Designing a nanobody against a phosphopantetheine-binding protein

The target is a phosphopantetheine-binding protein from Actinomycetes, possibly a single domain of it: MSAVMDRDEVFDVVTEVIAEILPAVAADQVTGRRTLAELGADSVDRVEIVVGILDRLGLAAPLAPFAAVPDLDALADLLTRLLREGGAS

The starting nanobody, numbered sequentially along its chain, is: QVQLVESGGGLVQAGGSLRLSCAASGSISSYYFWGWYRQAPGKQRELVAAILNDGDTRYADSVKGRFTLSRDNAKNTVYLQMNSLKPEDTAVYYCNVYDTRRYWGQGTQVTVSS

Modelled complex:
Amino acid sequence: MSAVMDRDEVFDVVTEVIAEILPAVAADQVTGRRTLAELGADSVDRVEIVVGILDRLGLAAPLAPFAAVPDLDALADLLTRLLREGGAS
Amino acid sequence: QVQLVESGGGLVQAGGSLRLSCAASGSISSYYFWGWYRQAPGKQRELVAAILNDGDTRYADSVKGRFTLSRDNAKNTVYLQMNSLKPEDTAVYYCNVYDTRRYWGQGTQVTVSS
Repeated sequence: MSAVMDRDEVFDVVTEVIAEILPAVAADQVTGRRTLAELGADSVDRVEIVVGILDRLGLAAPLAPFAAVPDLDALADLLTRLLREGGAS
Repeated sequence: QVQLVESGGGLVQAGGSLRLSCAASGSISSYYFWGWYRQAPGKQRELVAAILNDGDTRYADSVKGRFTLSRDNAKNTVYLQMNSLKPEDTAVYYCNVYDTRRYWGQGTQVTVSS
């Protein structure tokens, strides 16, 4: 058991927040290859989702890098890296 | 660090109007979320209106057509124009911005009498 959340646990948080903001999206539709736009998120939805994930994970981070992620895999990778940087210190 | 100062709340008759202001001090990055939430007694805080750095806006269904969010970049301020106010709009209104972290204002009471 890691003291820091692993990537699968991060992806679970991503899935939970997406379901809260986009209640029509089933959990099995949230896959790493997909994007928030493909799941039906508009620009404000995407910001609310990212901020919600950061809040859930206890992270403070600028939003600009999250606008550049190509899919949910990249989103989870970025979040995992931020946790390791905060947790490793 | 960002500090938010809200103003413009008060008591108003149903059908009336109020304009809320939220002035931000300190540095805000080039990518942010800036908006208004409200919380009525015994209820959860809900998003009322938000604007992104590119100008995209969203309104809660309950306020669409009645409330207008605008931004004055020169004054680093957002405004919420609230028209056709109803008693159910009664709440504490909180300005909120996200810039590296979430910041909240102190809250301003809006009371709409019937």

All structures and effects on binding here are a model's predictions, presumably reasonable guesses but not measurements.

Problem: The binder's Y31, in CDR1, rests against target L63 and A64. What does Y31N do?

Solution: Predicted binding is about the same, and the starting design remains the current lead. N31 makes no steady contact with the target, which suggests that the tyrosine's packing contributes little here.

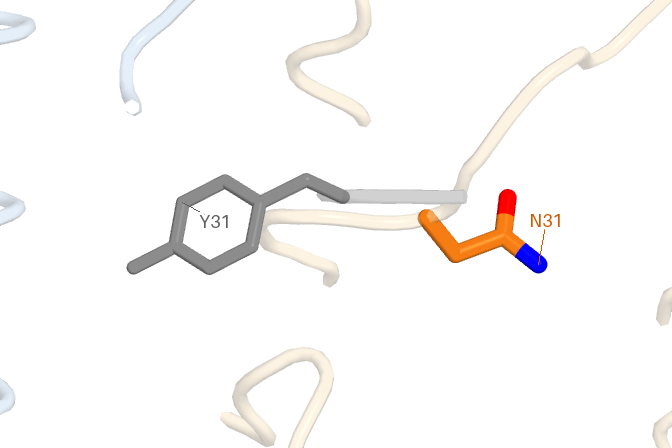
Y31N, with no target residue near enough to draw; close-ups show old side chains in gray, new ones in orange and target residues in blue. Each close-up shows one of several predicted models, with close polar atoms joined by dashes; the text follows the consensus of the predictions, so the two can differ.

Problem: In CDR3, Y98 packs against target V51 and L63 and hydrogen-bonds to the backbone of A61. How does Y98L fare?

Solution: Predicted binding is weaker, and the variant has no reliable pose. Leucine is hydrophobic but shorter and lacks a hydroxyl, so it probably cannot combine the tyrosine's packing with a hydrogen bond.

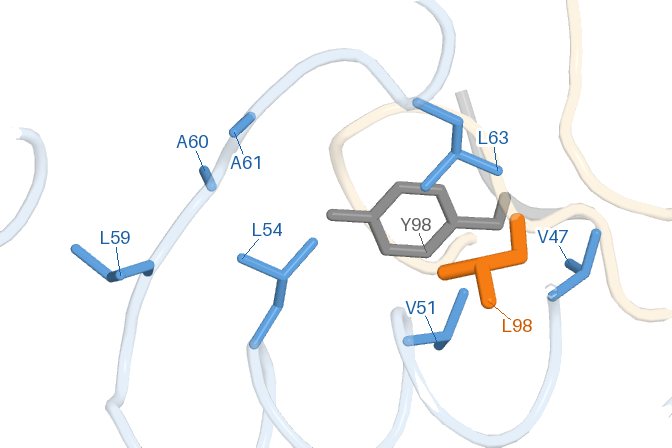
Y98L with target V47, V51, L54, A61 and L63.

Problem: The binder's L52, in CDR2, lies against target S43, V44 and V47. What follows from L52I?

Solution: The replacement strengthens predicted binding and gives a new lead. I52 touches the same residues, while binder F33 gains contact with target V51. Branching closer to the backbone may fit this valine-rich helix surface more snugly.

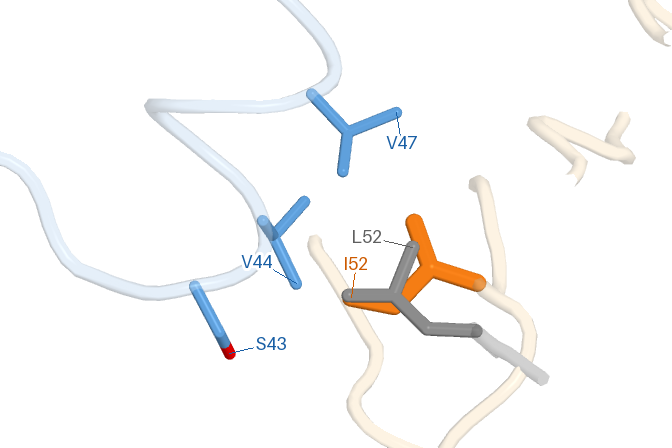
L52I with target S43, V44 and V47.

Problem: Binder R58, in CDR2, touches target V44 and forms salt bridges with D45 and E48, while R102, in CDR3, pairs with target D55. What happens with R58Y and R102F together?

Solution: Predicted binding is far weaker, with no dependable pose. Losing positive charge opposite both acidic sites could be responsible, as could the bulky rings, and the two replacements cannot be separated.

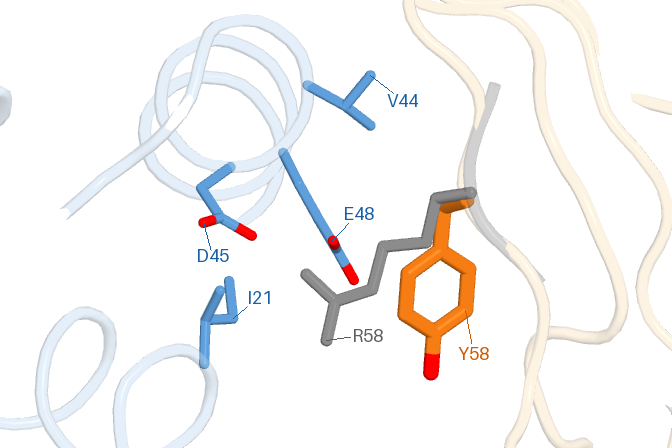
R58Y with target I21, V44, D45 and E48.

Problem: Binder I52 sits on target S43, V44 and V47, and R101, in CDR3, only grazes target A60. How do I52Y and R101Y affect the current lead?

Solution: They make predicted binding much weaker, and the placement becomes uncertain. A ring may be too large where isoleucine fits, though R101Y could also contribute.

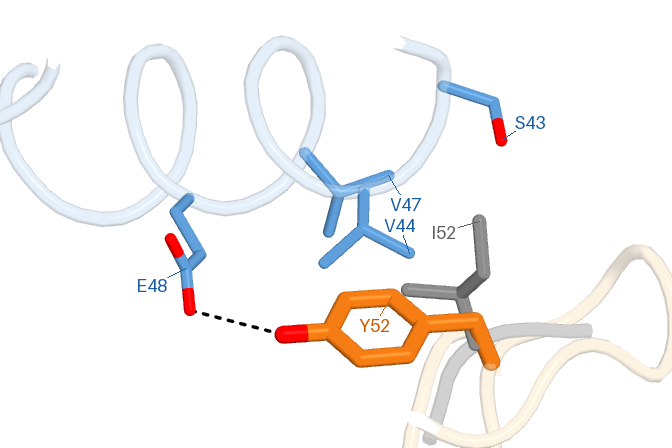
I52Y with target S43, V44, V47 and E48.

Problem: In CDR3, T100 packs against target A61 and P62 and shares a backbone-to-backbone hydrogen bond with A61. What if T100V accompanies I52Y, at the contact with target S43, V44 and V47?

Solution: Again predicted binding is far weaker, without a trustworthy pose. Valine resembles threonine in shape and keeps the backbone groups, so suspicion falls on the recurring I52Y, although neither replacement is isolated.

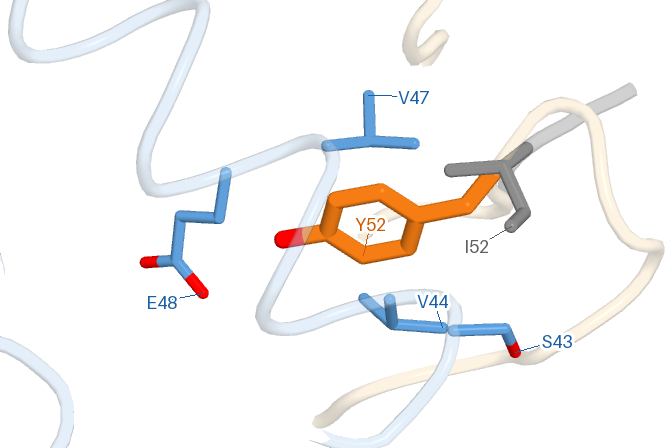
I52Y with target S43, V44, V47 and E48.

Problem: What does I52W alone do at the binder's contact with target S43, V44 and V47?

Solution: Much weaker binding is predicted, and no clear pose emerges. This time position 52 alone is responsible. The likely reason is that a large ring has too little room against the helix, which also fits the tyrosine variants.

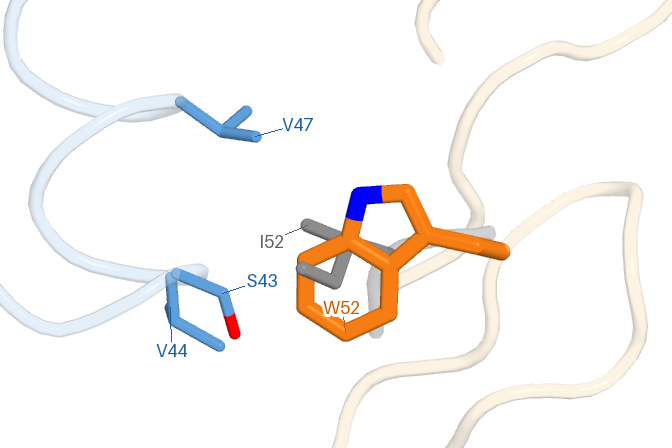
I52W with target S43, V44 and V47.

Problem: F33, in CDR1, covers target V47, E48 and V51. Binder Y98 contacts target V51, L54 and L63 and bonds to the A61 backbone. What comes of F33T with Y98R?

Solution: The pair leaves predicted binding far weaker and the pose unresolved. Removing both rings probably strips cover from a largely hydrophobic surface, which a small polar threonine and a charged arginine would suit poorly.

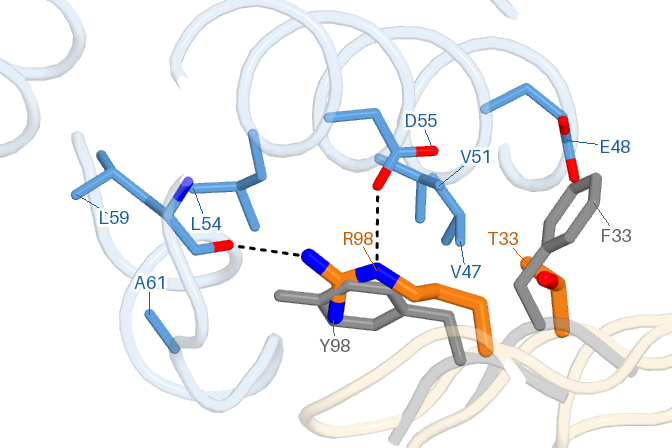
F33T and Y98R with target V47, E48, V51, L54, D55, L59 and A61.

Problem: Binder R58 contacts target V44, D45 and E48, whereas D99, in CDR3, has no steady partner on the target. What do R58Y and D99I do?

Solution: Predicted binding is weaker, and the nanobody shifts. Y58 only brushes target V44, and I99 makes no steady contact. In the framework, binder Y37 gains a hydrogen bond to target E48 and binder L47 meets target V44. Meanwhile F33 loses its packing on target E48, and I52 leaves target S43 and V47. That lost packing may outweigh the gains, but either replacement could cause the shift.

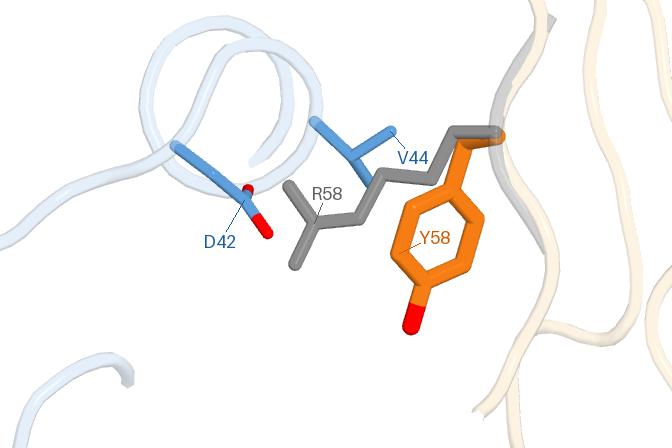
R58Y with target D42 and V44.

Problem: Binder F33 lies over target V47, E48 and V51, and R58 reaches target V44, D45 and E48. How does F33V with R58V compare?

Solution: Its predicted binding is much weaker, with no convincing pose. Valine may be too short to replace the ring at 33, but the salt bridges from 58 are also removed, so the cause is unclear.

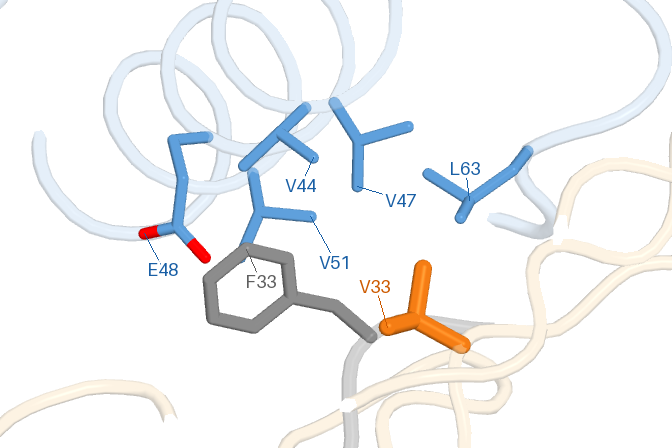
F33V with target V44, V47, E48, V51 and L63.

Problem: In CDR1, I28 makes no steady target contact, while F33 meets target V47, E48 and V51. What is the effect of I28L with F33W?

Solution: Predicted binding is stronger, and this variant becomes the current lead. W33 packs against target V44, V47 and E48, trading V51 for V44, and binder Y31 gains target A67. L28 still has no steady contact. The broader ring plausibly covers the helix better, though an indirect effect of I28L remains possible.

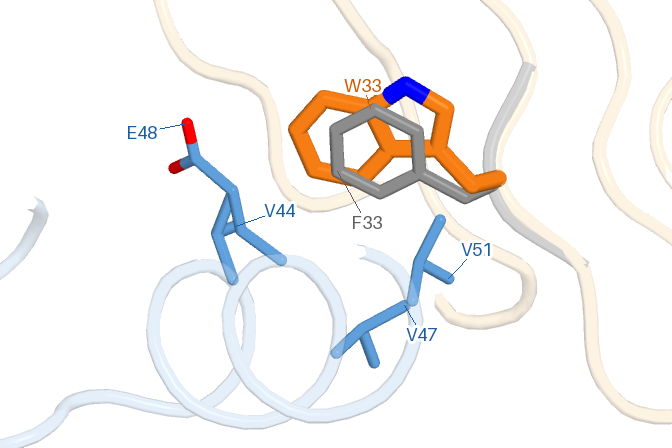
F33W with target V44, V47, E48 and V51.

Problem: In CDR2, N53 has no steady target contact. Binder R58 now forms salt bridges with target D42, D45 and E48 and touches V44. What happens with N53S and R58G?

Solution: Stronger binding is predicted, so both replacements carry forward. S53 has no steady contact, and G58 scarcely reaches target V44. The contacts do not explain the gain. Glycine might relieve crowding, or serine might help the loop, but in this pairing the salt bridges appear dispensable.

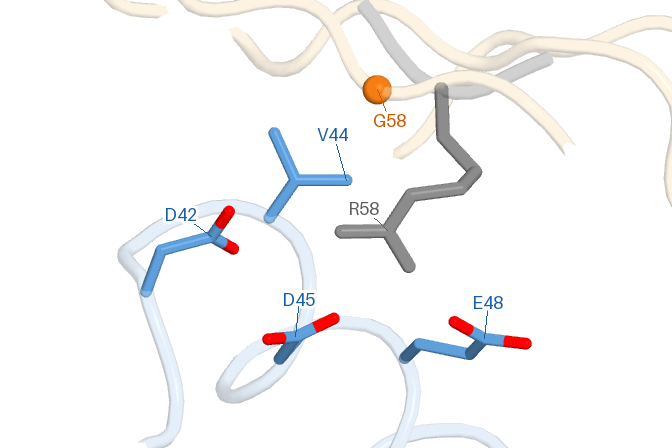
R58G with target D42, V44, D45 and E48.

Problem: Y32, in CDR1, lightly touches target L63, and T57, in CDR2, just grazes target V44. What do Y32R and T57R bring?

Solution: Predicted binding becomes far weaker. R32 has no steady contact, and R57 still only grazes V44. Binder D56 gains packing against target S43, but I52 loses target V44 and T100 loses target P62. The arginines seem to unsettle neighboring contacts without finding acidic partners, and either could be the cause.

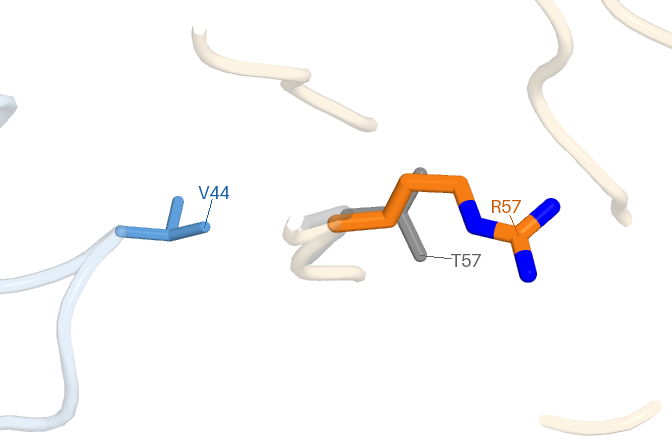
T57R with target V44.

Problem: Binder G58 makes only faint contact with target V44. How does G58Q change things?

Solution: The replacement makes predicted binding much weaker. Q58 hydrogen-bonds to target D42 and D45 and packs against V44, yet binder W33 loses target V44 and T100 loses target P62. Glutamine may compete with the tryptophan for space, so its new bonds appear to come at the expense of more useful packing.

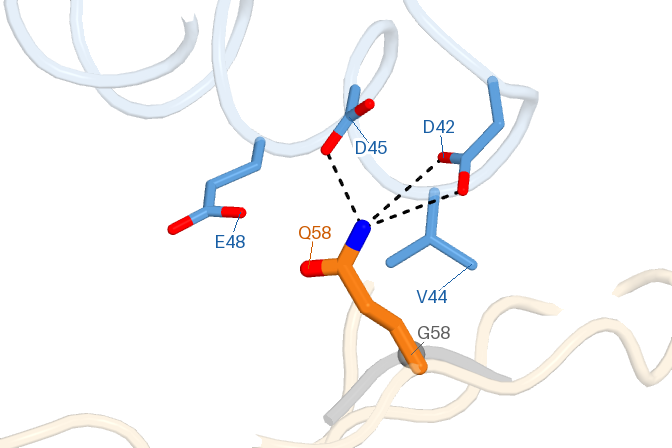
G58Q with target D42, V44, D45 and E48.

Problem: Binder I52 contacts target S43, V44 and V47, and Y98 contacts target V51, L54, L63 and the A61 backbone. What results from I52A with Y98V?

Solution: Binding is predicted to be far weaker, and the pose is uncertain. Shrinking both side chains probably leaves gaps and removes the tyrosine's hydrogen bond. Their separate shares are unknown, although the earlier Y98L result suggests that position 98 contributes.

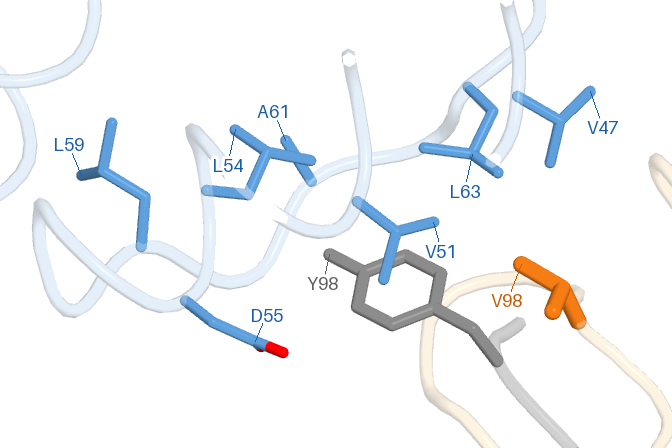
Y98V with target V47, V51, L54, D55, L59, A61 and L63.

Problem: Binder I52 rests on target S43, V44 and V47, while R101 hardly touches target A60. How do I52W and R101W fare in the current lead?

Solution: Predicted binding is much weaker, with no reliable placement. I52W had a similar effect alone in an earlier lead, so crowding at 52 could explain this without any role for R101W.

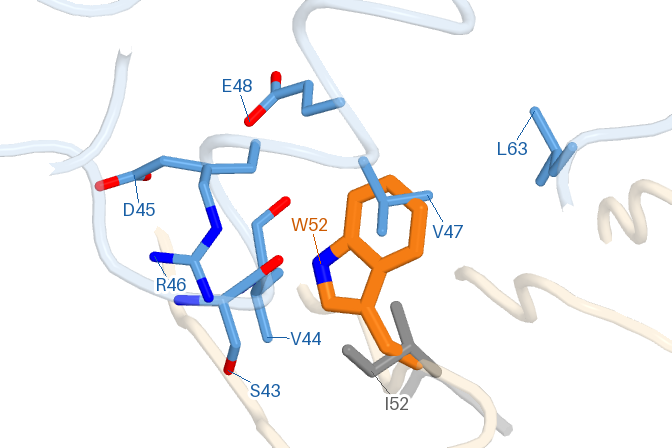
I52W with target S43, V44, D45, R46, V47, E48 and L63.

Problem: Binder R102 packs against target D55 and forms a salt bridge with it. What does R102H do?

Solution: Predicted binding is stronger, making this the new lead. H102 keeps the packing and hydrogen-bonds to D55. A compact, less flexible polar side chain may engage this aspartate well without needing a full positive charge.

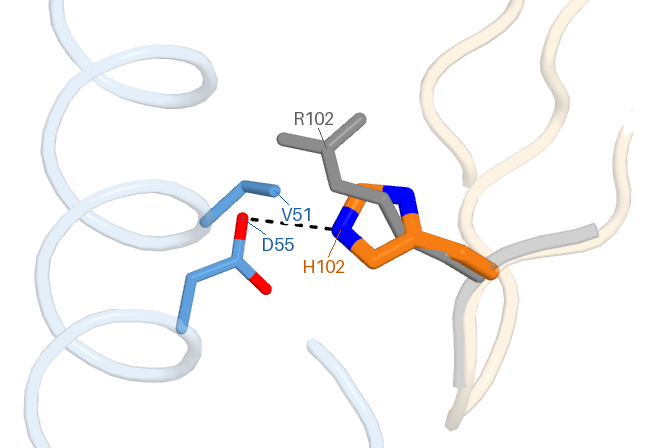
R102H with target V51 and D55.

That variant is the best overall. It carries I28L, F33W, L52I, N53S, R58G and R102H, its modelled interface is confident, and its predicted binding is far stronger than that of the starting design.

Its sequence is: QVQLVESGGGLVQAGGSLRLSCAASGSLSSYYWWGWYRQAPGKQRELVAAIISDGDTGYADSVKGRFTLSRDNAKNTVYLQMNSLKPEDTAVYYCNVYDTRHYWGQGTQVTVSS

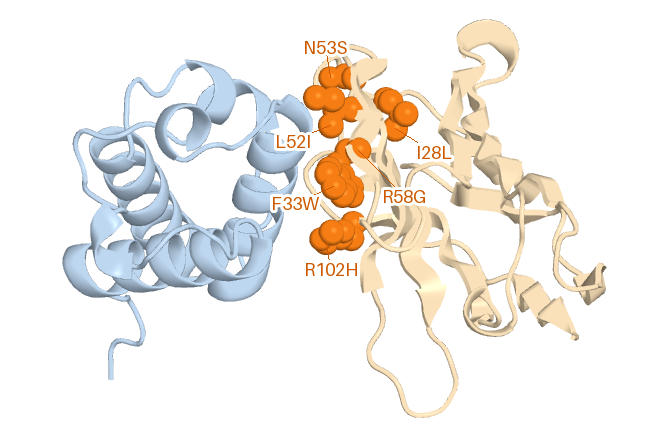
The final complex, with the target in pale blue, the binder in pale orange and side chains that differ from the start as orange spheres.

The predictions favor a binder that closely covers the target's helical surface from S43 to D55 and engages the loop around A61. Binder position 52 suits a compact hydrophobic side chain, with isoleucine preferred to leucine against target S43, V44 and V47. Position 33 appears to suit a broad aromatic ring over target V44, V47 and E48, though its replacements always came in pairs. At 98, tyrosine offers both a ring for target V51, L54 and L63 and a hydrogen bond to the A61 backbone.

Around that core, the favored design hydrogen-bonds through D56 to target S43, through the T100 backbone to target A61, and through H102 to target D55. Binder Y31 covers target L63, A64 and A67, but it looked dispensable in the starting design.

The predictions argue against large rings at 52, smaller side chains at 98, probably smaller ones at 33, and the arginine pair at 32 and 57. Beside W33, position 58 does best as glycine among the residues tried. Extra bonds from there to the target's acidic residues are not favored when they come with lost packing elsewhere.